# Editing an antibody against NifZ

The target is the nitrogen fixation protein NifZ from Clostridium.

Target sequence: MKFNKNDRVKVIKDITNSYDDVLGETGTIKAISCTDNKNYVYFIDCDNNVGGWSNNQLNIKDGHGISCLEEEIELIK

Starting antibody Fv, numbered sequentially along each chain: VH: QVQLVQSGAEVKKPGASVKVSCKGSGYISPNSVFHWVRQAPGQRLEWIGEISREFGFTMYNQKFKGRVTLTVDISASTAYMELSSLRSEDTAVYYCARSYLLQKEFDIWGQGTLVTVSS VL: DVVMTQSPLSLPVTPGEPASISCRSSQSLLHENGKNYLNWYLQKPGQSPQLLIYGASNRASGVPDRFSGSGSGTDFTLKISRVEAEDVGVYYCMQPRHNPWTFGQGTKVEIK

Predicted starting complex, target first:
Amino acid sequence: MKFNKNDRVKVIKDITNSYDDVLGETGTIKAISCTDNKNYVYFIDCDNNVGGWSNNQLNIKDGHGISCLEEEIELIK
Amino acid sequence: QVQLVQSGAEVKKPGASVKVSCKGSGYISPNSVFHWVRQAPGQRLEWIGEISREFGFTMYNQKFKGRVTLTVDISASTAYMELSSLRSEDTAVYYCARSYLLQKEFDIWGQGTLVTVSS
Amino acid sequence: DVVMTQSPLSLPVTPGEPASISCRSSQSLLHENGKNYLNWYLQKPGQSPQLLIYGASNRASGVPDRFSGSGSGTDFTLKISRVEAEDVGVYYCMQPRHNPWTFGQGTKVEIK
């Protein structure tokens, strides 16, 4: 697991076609899913509305949520 | 063996709301996403939206903006779609379907629920 | 919205003969990752839709090899090499590339 909840990240690849035009978007990791202790999916609250998911319990505003693989994101220094 | 079993047919008047349930039998993995799709008589299939099982993330077709609410009850393995301010053109069979997170394939479909909206 | 256009809308076939269904999209379904986001579903009479093909050319689990998908960008084809009686129903193409996800009109395949 390369990243942790509350890490600041930038989208550097769009392998899964989860959302239109997300390359270069920045955000904060709000949740992490893993079903096999090996492959992690990161749920990101993007700084901008990217036409993505919403989640009231995690305070992700309408359209700001995306999900990414580890190789799709990098830490922001 | 995983199946999606939907609630029974409904008859509603214009302006009312309907809530359709979709219960998963068998193991529904945390990385499952429930989708809702409808088909009005003689019309195309129409994607309504999705909700992730584990964290309840939602995304909606803009056409249904403000009228549809998707929810999930993890302990009951049940997804719900509520459509409000019903109109006659909302008469359709409503399907739930499952994909896995980050995948775009509906690999399991419910049997469909007929919702009829008439005066 | 991306408009999905199927041709033909009705396809009467003789068992044992090939069938071919076209699907065109109003926008490219080819992603920068090199994948085409185009699925095919079959709705047999009295049943819910079932997945046949995903990613333009990949057969879903349990789908016979007489079904094949091809195409890229905006132009896609589903072929059935030898139609069987169990293949009757309505075939839909569907794009999950652009929100909202959209379906074609359907192609009704029936035995003549």

All structures and binding effects here are computer predictions rather than measurements.

## Round 1

Problem: VH Glu54 hydrogen-bonds to target Ser33, and VH Thr58 pairs backbones with target Ser54. Is VH E54H plus T58N an upgrade?

Solution: No, a predicted downgrade, so the start remains the parent sequence. VH Asn58 adds a hydrogen bond to target Ser54, but VH His54 merely rests against target Ser33. Lost packing at target Trp53 and Ile60 may also contribute.

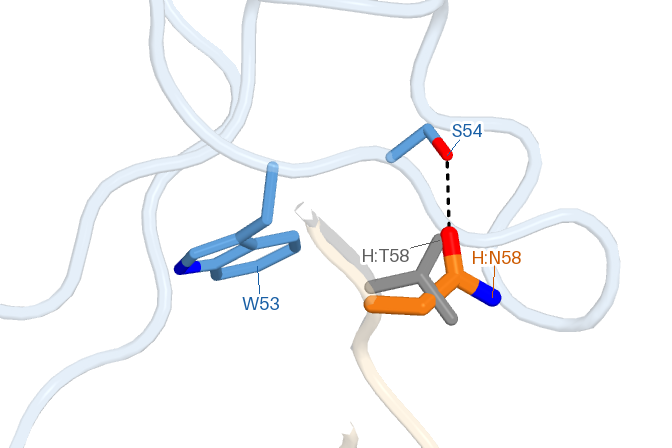
VH T58N beside target Trp53 and Ser54, with the old side chain gray, the new one orange and the target blue. Each close-up shows one of several predicted models, with close polar atoms joined by dashes; the discussion ignores those that don't recur across predictions.

## Round 2

Problem: VH Lys104 hydrogen-bonds to the backbone of target Asn17. Does VH K104H help or hurt?

Solution: It helps predicted binding and joins the parent sequence. Histidine bonds to the backbone of target Thr16 instead, and its compact ring may suit this loop better than a flexible lysine.

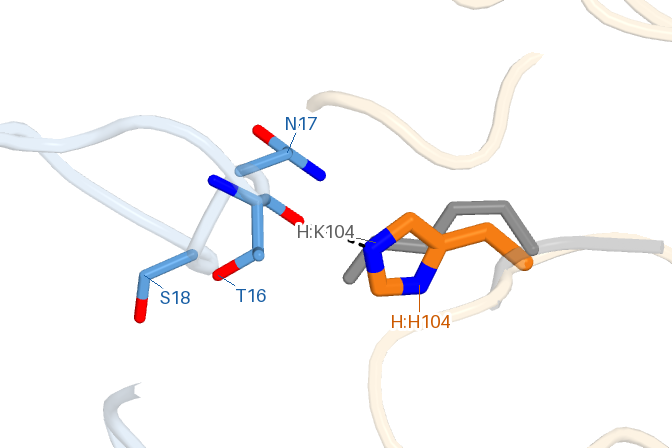
VH K104H beside target Thr16, Asn17 and Ser18.

## Round 3

Problem: VH Asn31 rests against target Thr35, while VL Trp101 grazes target Tyr19. Is the variant with VH N31E and VL W101Y a stronger binder?

Solution: No, it is predicted to be weaker. Glutamate still meets target Thr35, but target Tyr19 loses both VL residue 101 and its packing with VH Met59. That could explain the drop, though neither edit can be singled out.

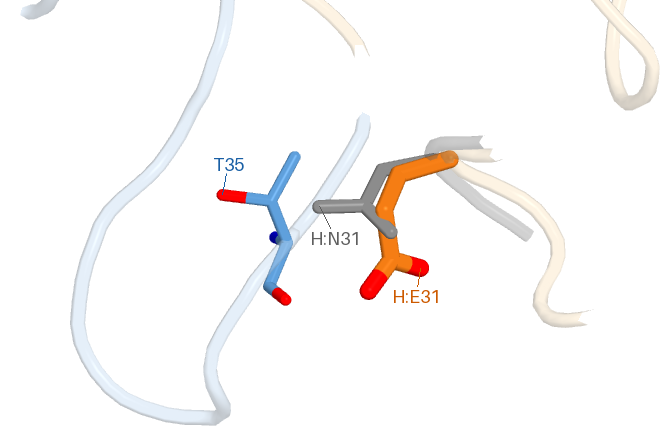
VH N31E beside target Thr35.

## Round 4

Problem: VH Phe57 nestles among target Phe43, Trp53, Asn55, Leu58 and Ile60. Is VH F57R a gain, a loss or neutral?

Solution: A predicted loss. Arginine keeps the other contacts but gives up target Leu58 and Ile60. Its charged tip probably suits this hydrophobic patch poorly.

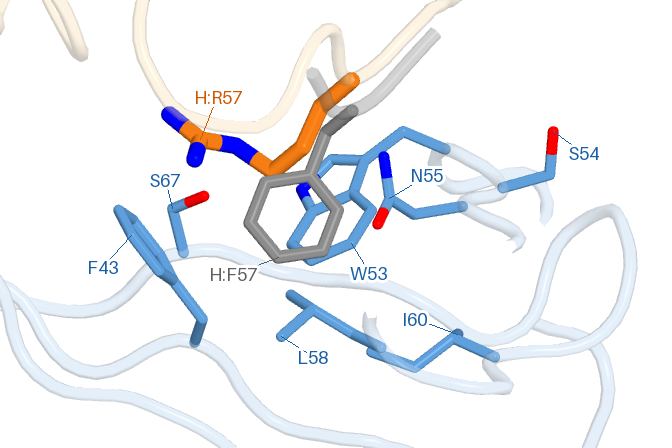
VH F57R among target Phe43, Trp53, Asn55, Leu58 and Ile60.

## Round 5

Problem: VH Met59 lies across target Tyr19, Gly52 and Trp53. Is binding lower or higher after VH M59Q?

Solution: Lower, as modelled. Glutamine retains only target Trp53. Although similar in length to methionine, it ends in a polar amide that may settle less readily against this surface.

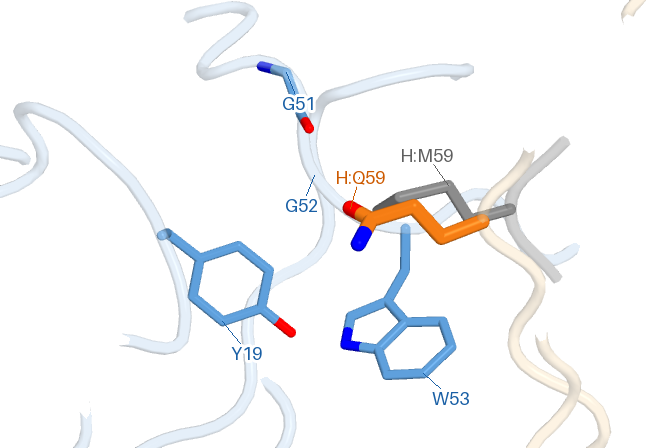
VH M59Q beside target Tyr19, Gly52 and Trp53.

## Round 6

Problem: VL Trp101 only brushes target Tyr19. Does VL W101F raise, lower or preserve binding?

Solution: It lowers predicted binding, so the parent sequence still carries only VH K104H. The smaller ring makes no lasting target contact. So faint a lost contact explains little, and tryptophan may instead support neighbouring binder loops.

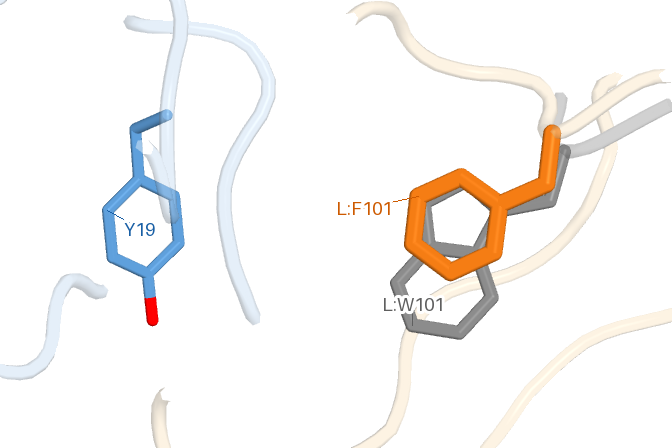
VL W101F near target Tyr19.

## Round 7

Problem: VH Pro30 sits against target Thr35, and VL Asn99 skims target Tyr19 and Gly51. Is VH P30K plus VL N99R an upgrade?

Solution: Yes, a predicted upgrade, and both edits carry forward. Lysine keeps the packing and hydrogen-bonds to the backbone of target Cys34, while arginine bonds to that of target Ser18. Longer hydrogen-bond donors plausibly help, but their separate shares are unknown.

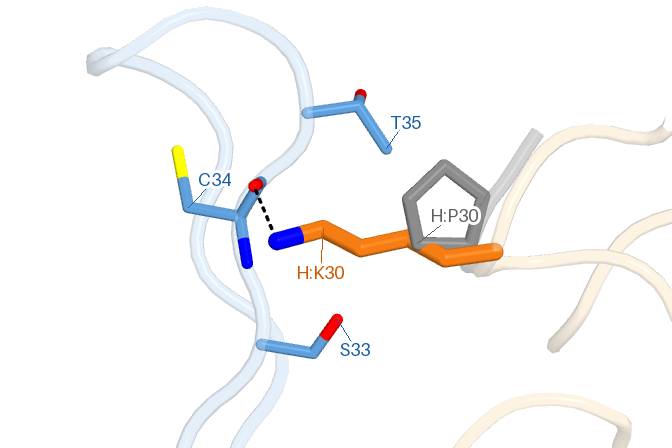
VH P30K beside target Ser33, Cys34 and Thr35.

## Round 8

Problem: VH Val33 and Ser52 each scarcely reach target Trp53. Does VH V33I plus S52L help or hurt?

Solution: It helps in the prediction, and both enter the parent sequence. Isoleucine presses against target Trp53, and leucine against target Phe43. Target Trp53 also gains a hydrogen bond from VH Glu50 and packing from VH Leu101. The larger hydrophobic side chains likely fill gaps around these rings.

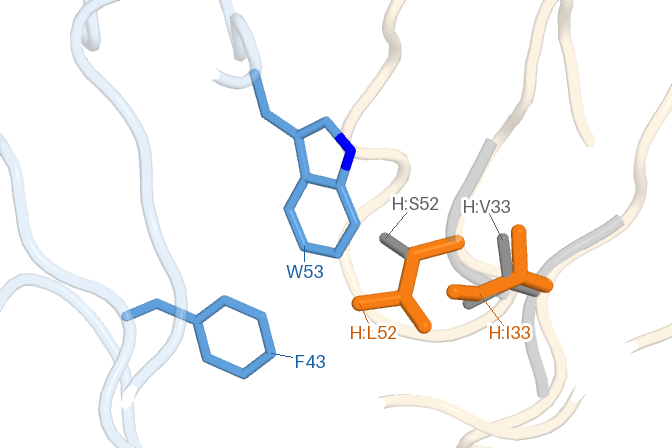
VH V33I and S52L beside target Phe43 and Trp53.

## Round 9

Problem: VH Phe55 leans on target Ala31 and Phe43 and has a backbone hydrogen bond with target Asn55. VH Gly56 grazes target Ser54 and Asn55. Does VH F55N plus G56H make a stronger binder?

Solution: No, it is expected to be weaker. The backbone bond survives, but asparagine loses the ring's packing, the likely cost. Histidine makes only glancing contacts.

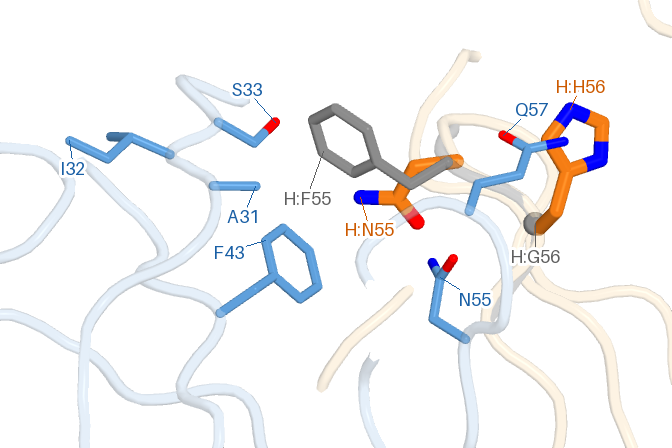
VH F55N and G56H near target Ala31, Phe43, Asn55 and Gln57.

## Round 10

Problem: VH Lys30 now only skims target Ser33 and Cys34, while VH Leu52 contacts target Phe43. Is reverting both, with VH K30P and L52S, a gain, a loss or neutral?

Solution: A computed loss. Proline hardly meets target Thr35, serine loses target Phe43, and target Trp53 gives up its bond to VH Glu50 and packing with VH Leu101. This suggests the leucine matters, without isolating it.

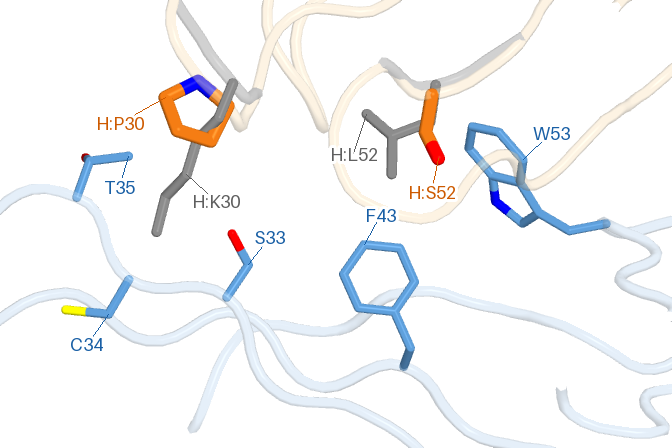
VH K30P and L52S near target Ser33, Cys34, Thr35, Phe43 and Trp53.

## Round 11

Problem: VH Phe55 covers target Ala31 and Phe43. Is binding lower or higher after VH F55D?

Solution: Much lower, by prediction. Aspartate keeps the backbone bond to target Asn55 but loses the packing, and contacts with target Tyr19 and Trp53 thin out. Placing a charge against a hydrophobic surface probably compounds the loss of the ring.

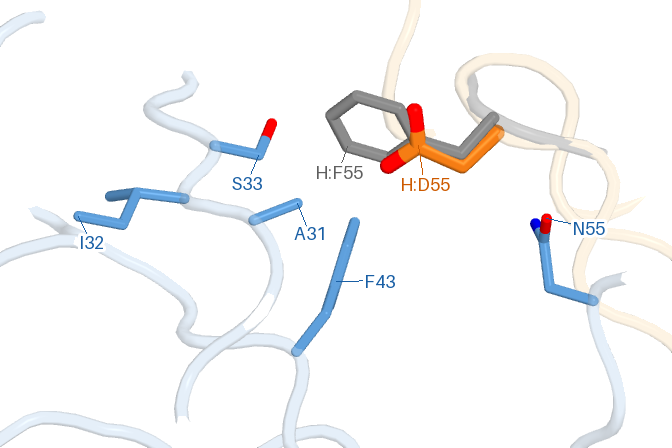
VH F55D beside target Ala31, Phe43 and Asn55.

## Round 12

Problem: VH Asn31 touches target Thr35, and VL Trp101 now has no consistent target contact. Consider VH N31H with VL W101Y. Does the pair raise, lower or preserve binding?

Solution: It roughly preserves predicted binding and is not kept. Histidine retains the packing and adds a hydrogen bond to target Ser33, while tyrosine remains out of steady contact. The edits may be individually mild or may offset each other.

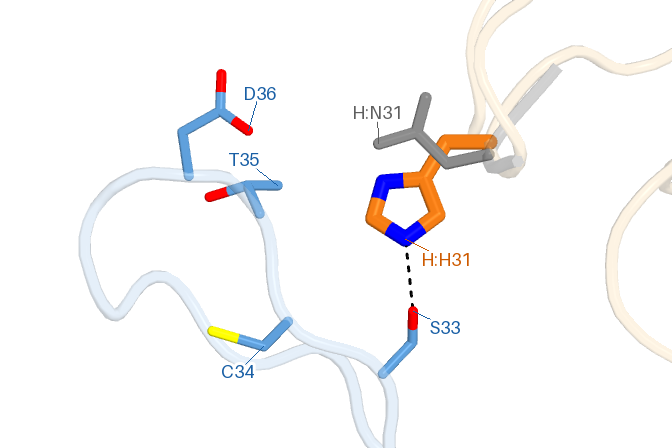
VH N31H beside target Ser33 and Thr35.

## Round 13

Problem: VH Phe57 fills the patch around target Phe43, Leu58 and Ile60, and VL Tyr37 rests on target Asn17. Is VH F57V plus VL Y37H an upgrade?

Solution: No, a large predicted downgrade. Histidine still touches target Asn17, but valine misses target Leu58 and Ile60, and hydrogen bonds to target Trp53 and Ser54 disappear. Given round 4, losing the phenylalanine is a likely cause, though the VL edit may contribute.

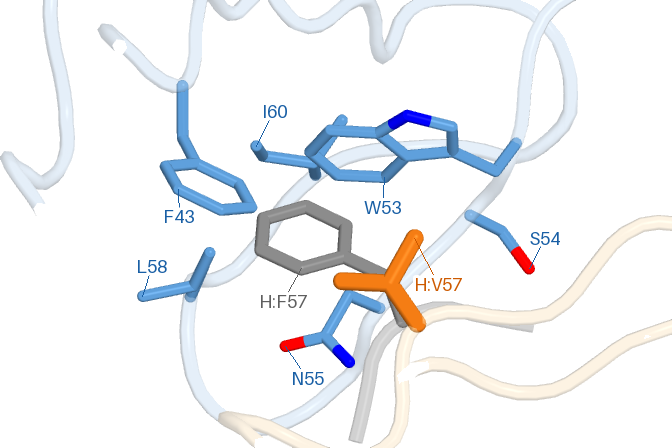
VH F57V among target Phe43, Trp53, Asn55, Leu58 and Ile60.

## Round 14

Problem: VH Met59 spans target Tyr19, Gly52 and Trp53. Does VH M59R help or hurt?

Solution: Neither, in the prediction, so methionine stays. Arginine maintains the same span, which glutamine does not in round 5. Covering this surface seems to matter more than being uncharged.

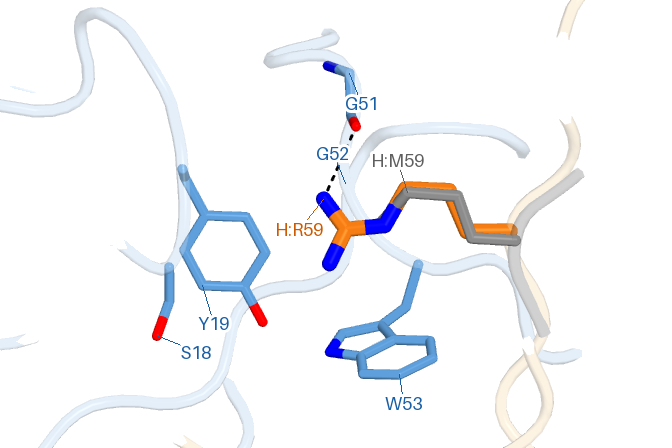
VH M59R beside target Tyr19, Gly52 and Trp53.

## Round 15

Problem: VH Gly56 brushes target Ser54 and Asn55. VL His31 lies against target Asp14 and Asn17, hydrogen-bonding to the former. Is binding lower or higher after VH G56T and VL H31L?

Solution: Predicted binding is far lower. Leucine keeps the packing, but its side chain cannot hydrogen-bond to target Asp14. Threonine only grazes target Asn55 and may strain a turn suited to glycine, while target Trp53 loses its bond to VH Glu50. Either edit could be responsible.

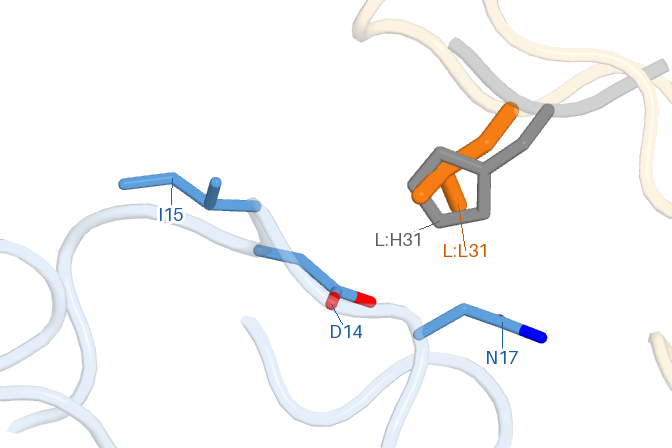
VL H31L beside target Asp14, Ile15 and Asn17.

## What NifZ wants from a binder

The best design is the round 8 variant, predicted to bind far better than the start. It carries VH P30K, V33I, S52L and K104H, plus VL N99R.

Final sequence: VH: QVQLVQSGAEVKKPGASVKVSCKGSGYISKNSIFHWVRQAPGQRLEWIGEILREFGFTMYNQKFKGRVTLTVDISASTAYMELSSLRSEDTAVYYCARSYLLQHEFDIWGQGTLVTVSS VL: DVVMTQSPLSLPVTPGEPASISCRSSQSLLHENGKNYLNWYLQKPGQSPQLLIYGASNRASGVPDRFSGSGSGTDFTLKISRVEAEDVGVYYCMQPRHRPWTFGQGTKVEIK

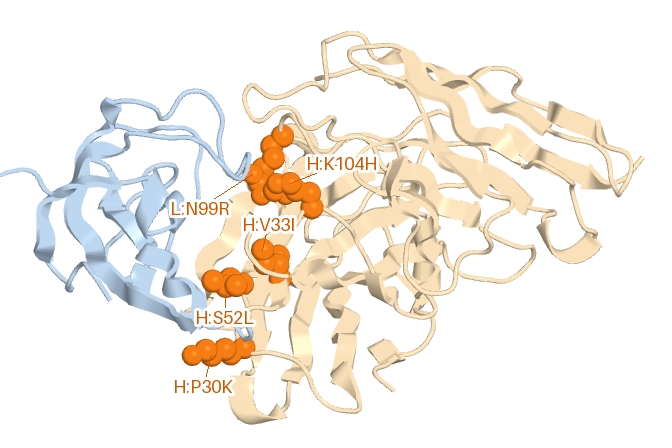
The final complex, with the target pale blue, the binder pale orange and side chains that differ from the start as orange spheres.

The predictions favor generous hydrophobic coverage around target Phe43 and Trp53. That means phenylalanines at VH 55 and 57, supported by VH Leu101 and the pair VH Ile33 and Leu52. At VH 59 they favor a long side chain that reaches target Tyr19, whether methionine or arginine.

Along the target loop from Asp14 to Asp20, they favor polar partners. Histidine outperforms lysine at VH 104, VL His31 bonds to target Asp14, and VL Arg97 forms a salt bridge with target Asp20. VL Arg99 also reaches this loop, though its benefit is seen only together with VH Lys30.

They disfavor small or charged replacements for the two phenylalanines, glutamine at VH 59, phenylalanine at VL 101, and the combination of threonine at VH 56 with leucine at VL 31.